Target, a YaiI/YqxD family protein from Eubacteriaceae: MKIIVDNDTTPRDQRKLCDTLSKECHIPAEGVSGLSSDDEHYKEDRRAQIAEILTLEDIVVTGDFELAQDLLPEALAVVSPEGIVITPANINTLLYERYLREKNPPKALSREAAARRHHDEIDRFTTILLDLIAPLDTTYYE

Starting minibinder: PGLPAILATLKRLVKEGKSDEIVAIVNAEAESDNYTIVRVYLRKLKKAYPGVDFTLIDKAIAEN

Predicted complex (target, then binder):
């Protein structure tokens, strides 16, 4: 098992969390970035780098839902930086919701509201990674 | 101590109801790279052990 991190769509705090889990739990973490200077080749380069190292035991972290869709049959799990487990059941909804946000961008949050949202995203992201790499025995008690 | 040992210790202390020792760990880890993981793991433990009183633990987290 390793964690493959799409550096191009994963914020610093989520990347730092992955590095901490890797270091402290002895799970390899590999950051991937596009090498090309343009959008077409950049995304292809990133996808090719991931495909070269990805196995069915690996977790992929990406905010690129088109990339996530391509990787779903190839990975153990695909997780967004906002703390969403991306699945065949939800990927089309996620793509549609992103399209709507691009057409009708939400209003900017206050500093306080943005900080709460970021904290909540980090907490959701952390919860998902812990469930995948260090599940609690609580499933026996529930 | 490494993170796996910290998480195992937190789980044991929650099961034993030793809130004062958990608060000490929260305060010790508050400025470490492990803090988000410790805080999230304690929240998972709170849900898993609903009979345990987290009042002091929740206060310690809120203060950090």
């Amino acid at each position: 098992m390793k964690i493959i991190v799409d550096n191009d769509t994963t914020p610093r705090d989520q990347r730092k969390l992955c590095d901490t889990l890797s270091k402290e739990c002895h799970i390899p973490a590999e950051g991937v970035s596009g090498l090309s200077s343009d959008d077409e080749h950049y995304k292809e380069d990133r996808r090719a780098q991931i495909a070269e190292i990805l196995t069915l035991e690996d977790i992929v972290v990406t905010g690129d839902f088109e990339l996530a869709q391509d990787l779903l049959p190839e990975a153990l799990a695909v997780v967004s930086p906002e703390g969403i487990v991306i699945t065949p059941a939800n990927i089309n909804t996620l793509l549609y919701e992103r399209y709507l946000r691009e057409k009708n961008p939400p209003k900017a949050l206050s500093r306080e509201a943005a900080a709460r949202r970021h904290h909540d995203e980090i907490d959701r992201f952390t919860t998902i990674l812990l469930d995948l790499i260090a599940p609690l025995d609580t499933t026996y008690y529930e | 101590p490494g993170l796996p040992a910290i998480l195992a210790t937190l789980k044991r202390l929650v099961k034993e109801g030793k809130s004062d020792e958990i608060v000490a760990i929260v305060n010790a880890e508050a400025e470490s790279d492990n803090y988000t993981i410790v805080r999230v793991y304690l929240r998972k433990l709170k849900k898993a052990y609903p009979g345990v009183d987290f009042t002091l633990i929740d206060k310690a987290i809120a203060e950090n």

All structures and binding outcomes described here were computed, not measured.

## Step 1: R39L

R39L, in the binder's third helix, reduced predicted binding. Arg39 had formed a salt bridge with target Asp123 and had both hydrogen-bonded to and packed against His119. Leucine can make neither polar interaction, which may explain why the variant could not be placed reliably on the target. The starting design remained the incumbent.

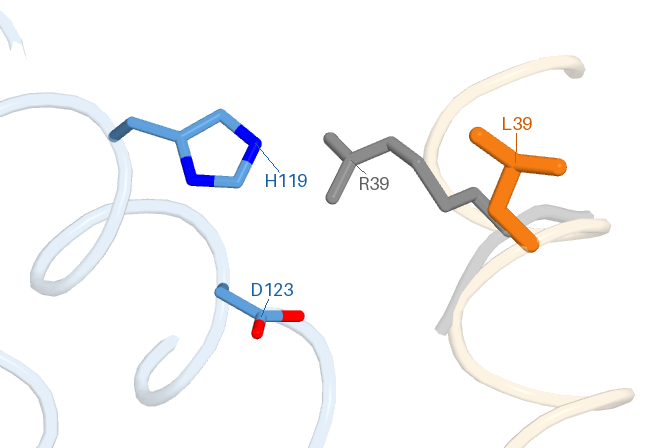
R39L near target His119 and Asp123, with the old side chain in gray, the new one in orange and target residues in blue. Here and below, any dashes link polar atoms that lie close in one sampled model; the description keeps to bonds found in a majority of the models.

## Step 2: N34R

With N34R, also in helix 3, computed binding went up. Asn34 had only grazed target Thr20 and Glu24, whereas the longer, positively charged arginine formed a salt bridge with Glu24, the likely source of the gain. Binder Val40 also came to rest against target Leu130. This variant became the incumbent.

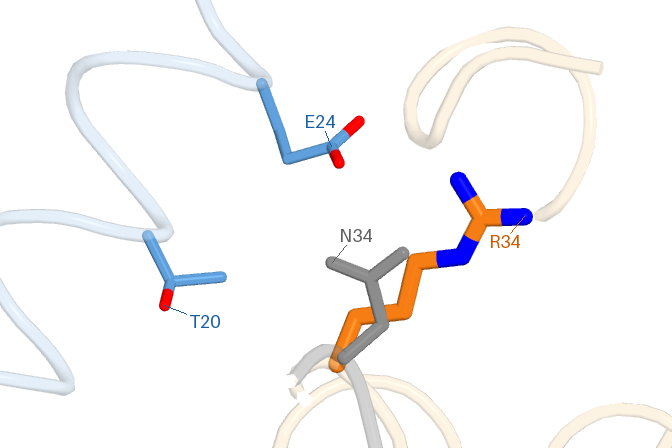
N34R beside target Thr20 and Glu24.

## Step 3: K11F, R34Q and R39K

Together, K11F, R34Q and R39K were predicted to bind far worse, and were discarded. In the incumbent, Lys11 of helix 1 lay against target Tyr140, Arg34 paired with Glu24, and Arg39 engaged His119 and Asp123. The variant had no dependable bound structure, and this step alone could not apportion the loss.

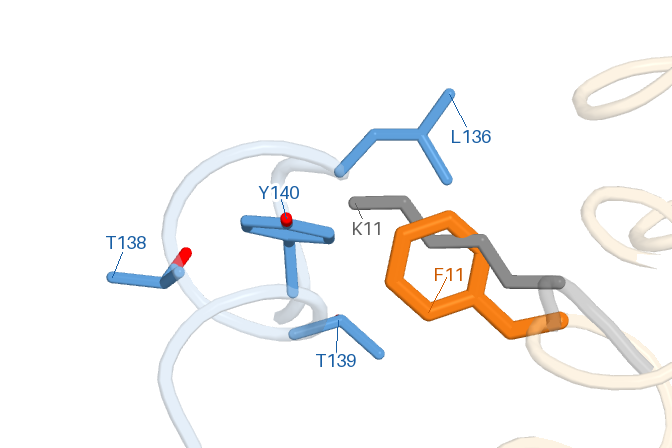
K11F with target Leu136, Thr138, Thr139 and Tyr140.

## Step 4: R39K

R39K alone sharply reduced predicted binding and was rejected. Although lysine kept the positive charge, the binder's placement again became uncertain. With both leucine and lysine faring poorly, the site around target Asp123 and His119 appeared to need the reach and multiple hydrogen-bond donors of arginine. This substitution could have accounted for the loss in step 3.

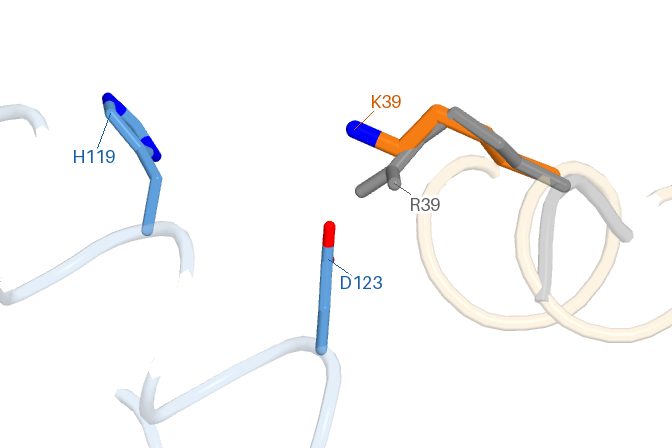
R39K near target His119 and Asp123.

## Step 5: K15Y

Computed binding went down with K15Y, in helix 1, so the incumbent stood. Neither lysine nor tyrosine touched the target consistently, leaving the decline unexplained by contacts.

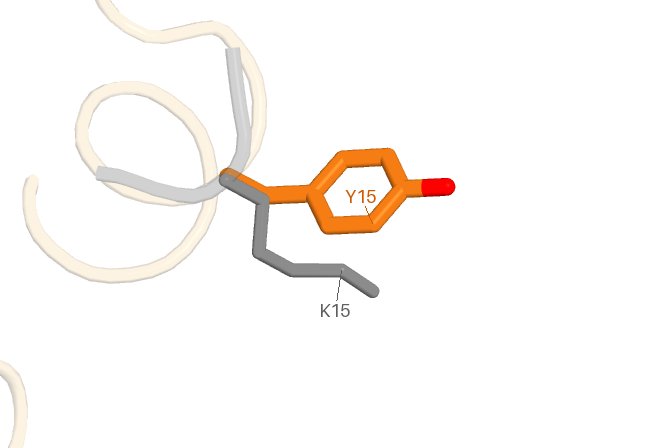
K15Y, with no target residue close enough to be drawn.

## Step 6: G2V, R43Q, K44M and A48F

The combination of G2V, R43Q, K44M and A48F left predicted binding essentially unchanged and was not adopted. In helix 3, Gln43 gave up the salt bridge to target Asp123, and Met44 traded the one to Asp131 for packing on Thr127 and Asp131, while still touching Leu130. Phe48 reached target Leu136, which alanine had not. Val2, like glycine, only brushed target Glu24. Added nonpolar contact may have offset the lost charge pairs.

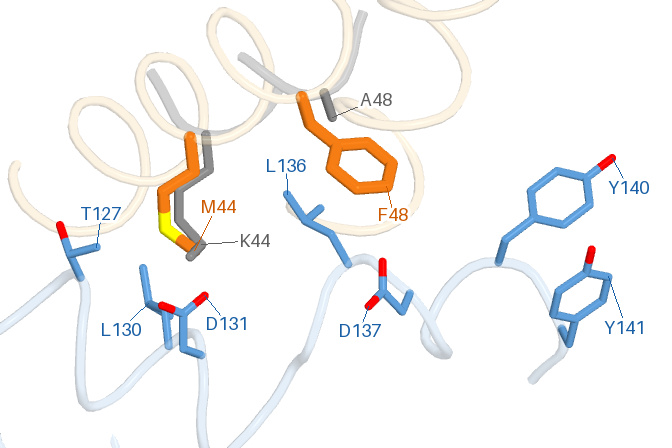
K44M and A48F with target residues including Thr127, Leu130, Asp131 and Leu136.

## Step 7: K11Q

K11Q improved predicted binding and gave a new incumbent. Lys11 had packed against target Tyr140, while the neutral glutamine merely skimmed Thr138, and binder Lys44 lost its packing on target Leu130. These sparser contacts did not account for the improvement.

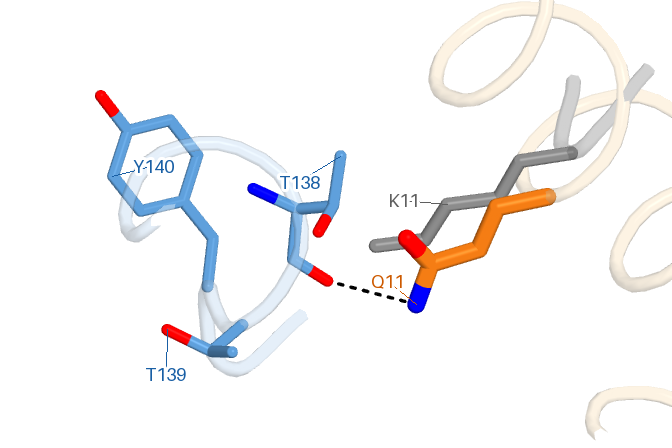
K11Q beside target Thr138, Thr139 and Tyr140.

## Step 8: P4V, Q11M and Y41R

A variant carrying P4V, Q11M and Y41R was predicted to bind about as well as the incumbent, which was retained. In helix 3, Arg41 preserved tyrosine's packing on target Leu130, added Leu136 and hydrogen-bonded to the Ala134 backbone, as suits a long aliphatic stem with a polar tip. Val4 remained at the fringe of target Glu24, and Met11 shifted a faint contact from Thr138 to Leu136.

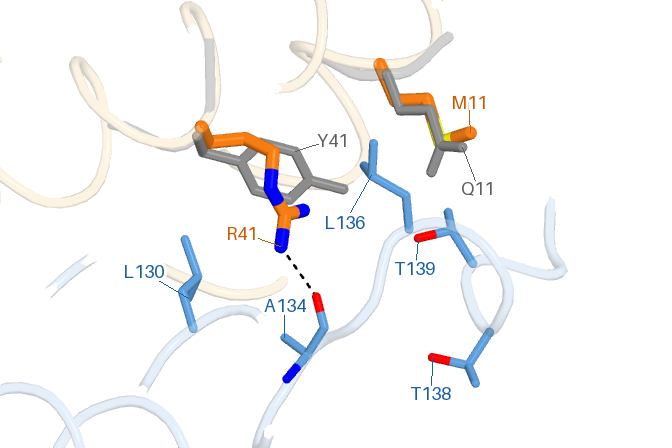
Y41R and Q11M with target residues including Leu130, Ala134, Leu136 and Thr138.

## Step 9: G2S, K15Y, G17Q and E31G

Computed binding went up with G2S, K15Y, G17Q and E31G, and all four were carried forward. Tyr15 now packed on target Tyr140, whereas the loop residues Ser2, Gln17 and Gly31 made no lasting contact. Binder Gln11 gained packing on target Leu136 and Asp137, and binder Pro4 on Cys25, although Arg39 lost its hydrogen bond to His119. K15Y alone had been expected to hurt in step 5, so its effect may have depended on context, or the other substitutions may have outweighed it.

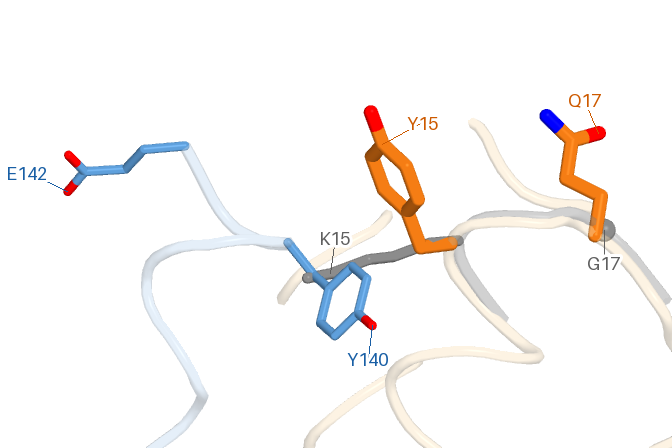
K15Y and G17Q with target Tyr140 and Glu142.

## Step 10: Q11R, T36I, I37P and K44M

Predicted binding was greatly reduced by Q11R, T36I, I37P and K44M, and none was kept. In helix 3, Ile37 had nestled among target Leu17, Thr20, Leu21 and Leu130; proline, which also tends to disrupt helices, retained only Leu17. Arg11 lost glutamine's packing on target Leu136 and Asp137 and its hydrogen bond to the Asp137 backbone. Met44 forfeited the Asp131 salt bridge, and binder Arg34 no longer formed its own with Glu24. Ile36 added target Ile122 to its Thr126 contact. I37P was a plausible cause but was not tested alone.

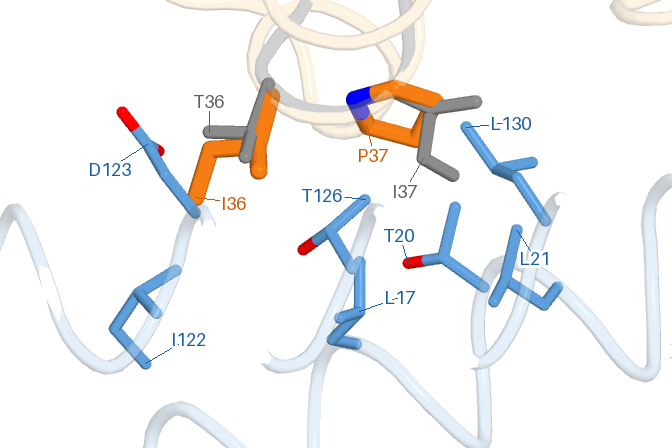
I37P and T36I with target residues including Leu17, Thr20, Leu21, Ile122, Thr126 and Leu130.

## Step 11: D33S

D33S, in the loop preceding helix 3, made no appreciable difference to predicted binding, and Asp33 stayed. Both side chains only glanced off target Thr20, suggesting that the negative charge mattered little in this design.

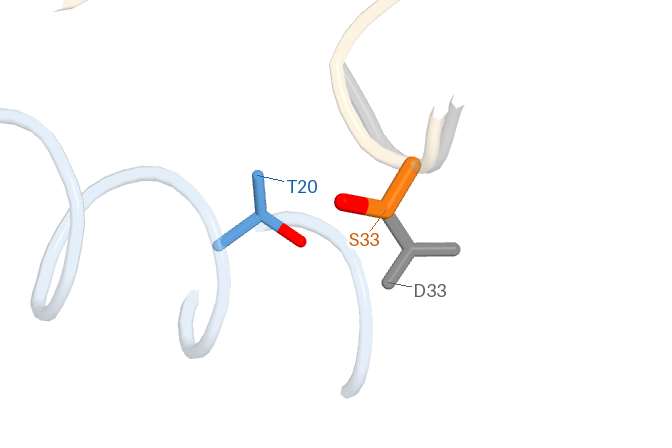
D33S beside target Thr20.

## Step 12: L3M, V40A, R43K and A48R

The variant with L3M, V40A, R43K and A48R was predicted to bind much worse and was dropped. Val40 had sat amid target Asp123, Thr126, Thr127 and Leu130, but the smaller alanine reached only Thr126. Lys43 maintained the Asp123 salt bridge, Met3 kept target Glu24 but lost Cys25, and Arg48 contacted Leu136 instead of Tyr141. Underfilling the space around position 40 may have contributed, though the effects could not be separated.

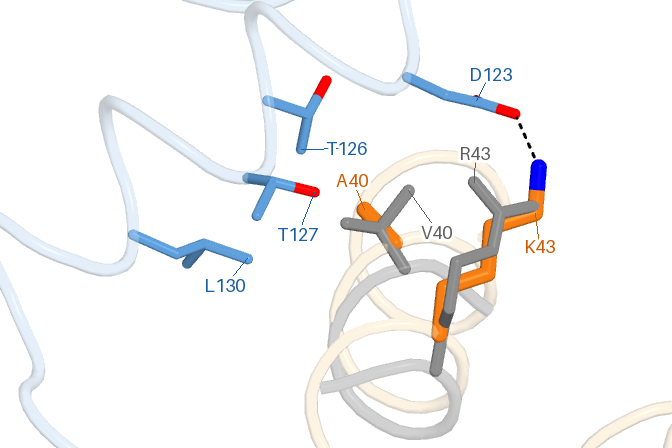
V40A and R43K with target Asp123, Thr126, Thr127 and Leu130.

## Step 13: R12Y

R12Y, in helix 1, was expected to hurt binding, so Arg12 was retained. Both residues packed on target Tyr140, and the contacts offered no clear reason for the difference.

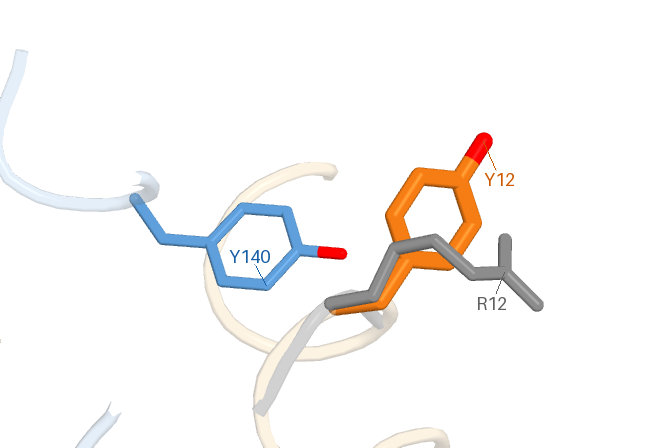
R12Y beside target Tyr140.

## Step 14: R34F

Computed binding went down with R34F, leaving the incumbent in place. Phenylalanine lay against target Thr20 and Glu24 but could not form arginine's salt bridge. Binder Ile37 also lost contact with Thr20, although Arg39 regained its hydrogen bond to target His119. Arginine's advantage over both asparagine and phenylalanine suggested that Glu24 was best met by an opposite charge.

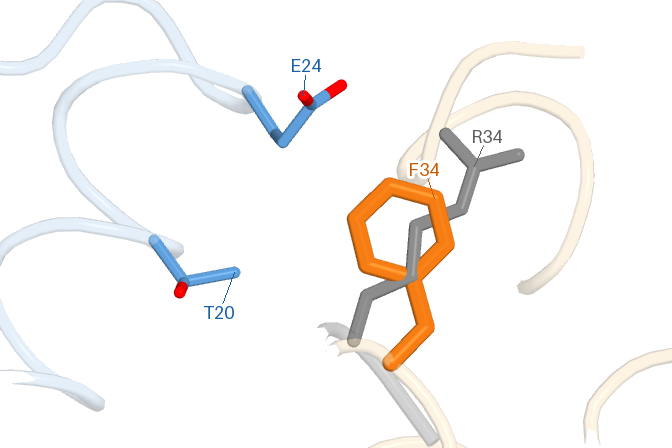
R34F beside target Thr20 and Glu24.

## Step 15: R12Y, I37D, V40T and A48V

Combining R12Y, I37D, V40T and A48V lowered predicted binding steeply, and the set was rejected. No trustworthy complex emerged. Asp37 would have put a charge among target Leu17, Leu21 and Leu130, and Thr40 a hydroxyl where valine had packed, both probably unfavorable. However, R12Y had already been unfavorable alone, and A48V altered a residue touching target Tyr141, so no single cause was established.

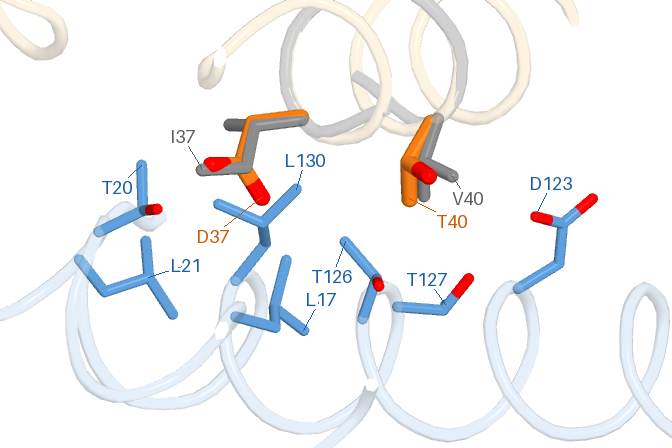
I37D and V40T, laid onto the earlier design's pose, with target residues including Leu17, Leu21, Thr126 and Leu130.

## Step 16: V40N

With V40N alone, the binder was predicted to bind worse, and Val40 was kept. Asparagine hydrogen-bonded to target Asp123 and Thr127 but lost valine's packing on Thr127 and Leu130. The new bonds apparently did not repay the lost nonpolar contact and the cost of taking an amide out of water. A preference for a well-fitting hydrophobic side chain was also consistent with the alanine and threonine variants.

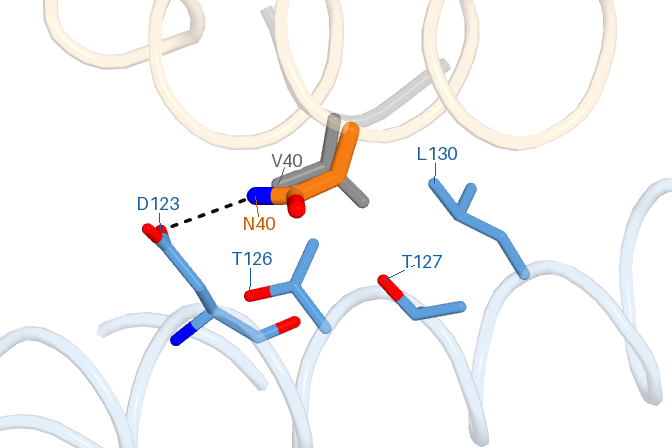
V40N with target Asp123, Thr126, Thr127 and Leu130.

## Step 17: L3K, A5E and N27D

L3K, A5E and N27D together improved predicted binding and were adopted. Leu3, in the N-terminal loop, had packed on target Glu24 and Cys25, whereas Lys3 lay loosely near Pro135, Leu136 and Asp137. Glu5 in helix 1 and Asp27 in helix 2 stayed clear of the target. Binder Pro4 gained packing on target Glu24, and binder Arg12 and Tyr15 on Tyr141, while Gln11 and Arg12 left Tyr140. This rearrangement may have helped, but no substitution could be credited individually.

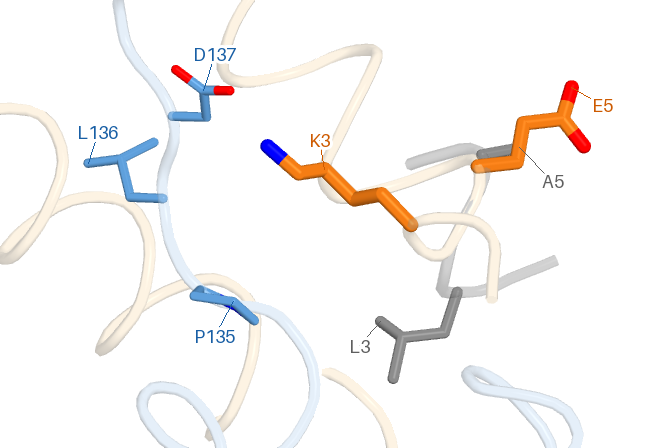
L3K and A5E, with the old binder laid onto the new pose, near target Pro135, Leu136 and Asp137.

## Resulting design

The step 17 variant was the best overall. It carried G2S, L3K, A5E, K11Q, K15Y, G17Q, N27D, E31G and N34R, had a confidently modelled interface, and was predicted to bind far better than the starting design.

Final sequence: PSKPEILATLQRLVYEQKSDEIVAIVDAEAGSDRYTIVRVYLRKLKKAYPGVDFTLIDKAIAEN

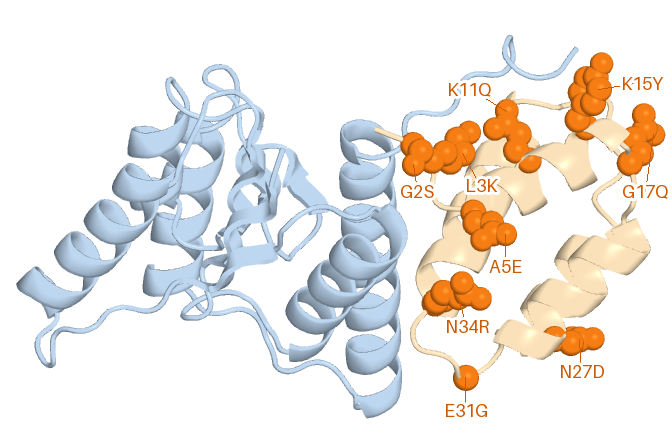
The final complex, with the target in pale blue, the binder in pale orange and side chains that differ from the start as orange spheres.

## Preferences of the target

The predictions favored an interface carried by binder helix 3, with hydrophobic residues flanked by positive charges. Ile37 covered target Leu17, Thr20 and Leu21, and Val40 fitted among Asp123, Thr126, Thr127 and Leu130. Thr36, Tyr41, Leu45 and Ala48 extended this packing over target Thr126, Leu130 and Leu136. Arginine was preferred at binder position 34, facing Glu24, and especially at 39, facing Asp123. Arg43 and Lys44 added salt bridges to target Asp123 and Asp131 but seemed more replaceable. In helix 1, the favored Gln11 hydrogen-bonded to the target's Asp137 backbone and joined Arg12 and Tyr15 against Tyr141.

Single substitutions argued against leucine or even lysine at binder position 39, phenylalanine at 34, asparagine at 40 and tyrosine at 12. On the weaker evidence of combined substitutions, the predictions also disfavored proline or aspartate at 37 and alanine or threonine at 40.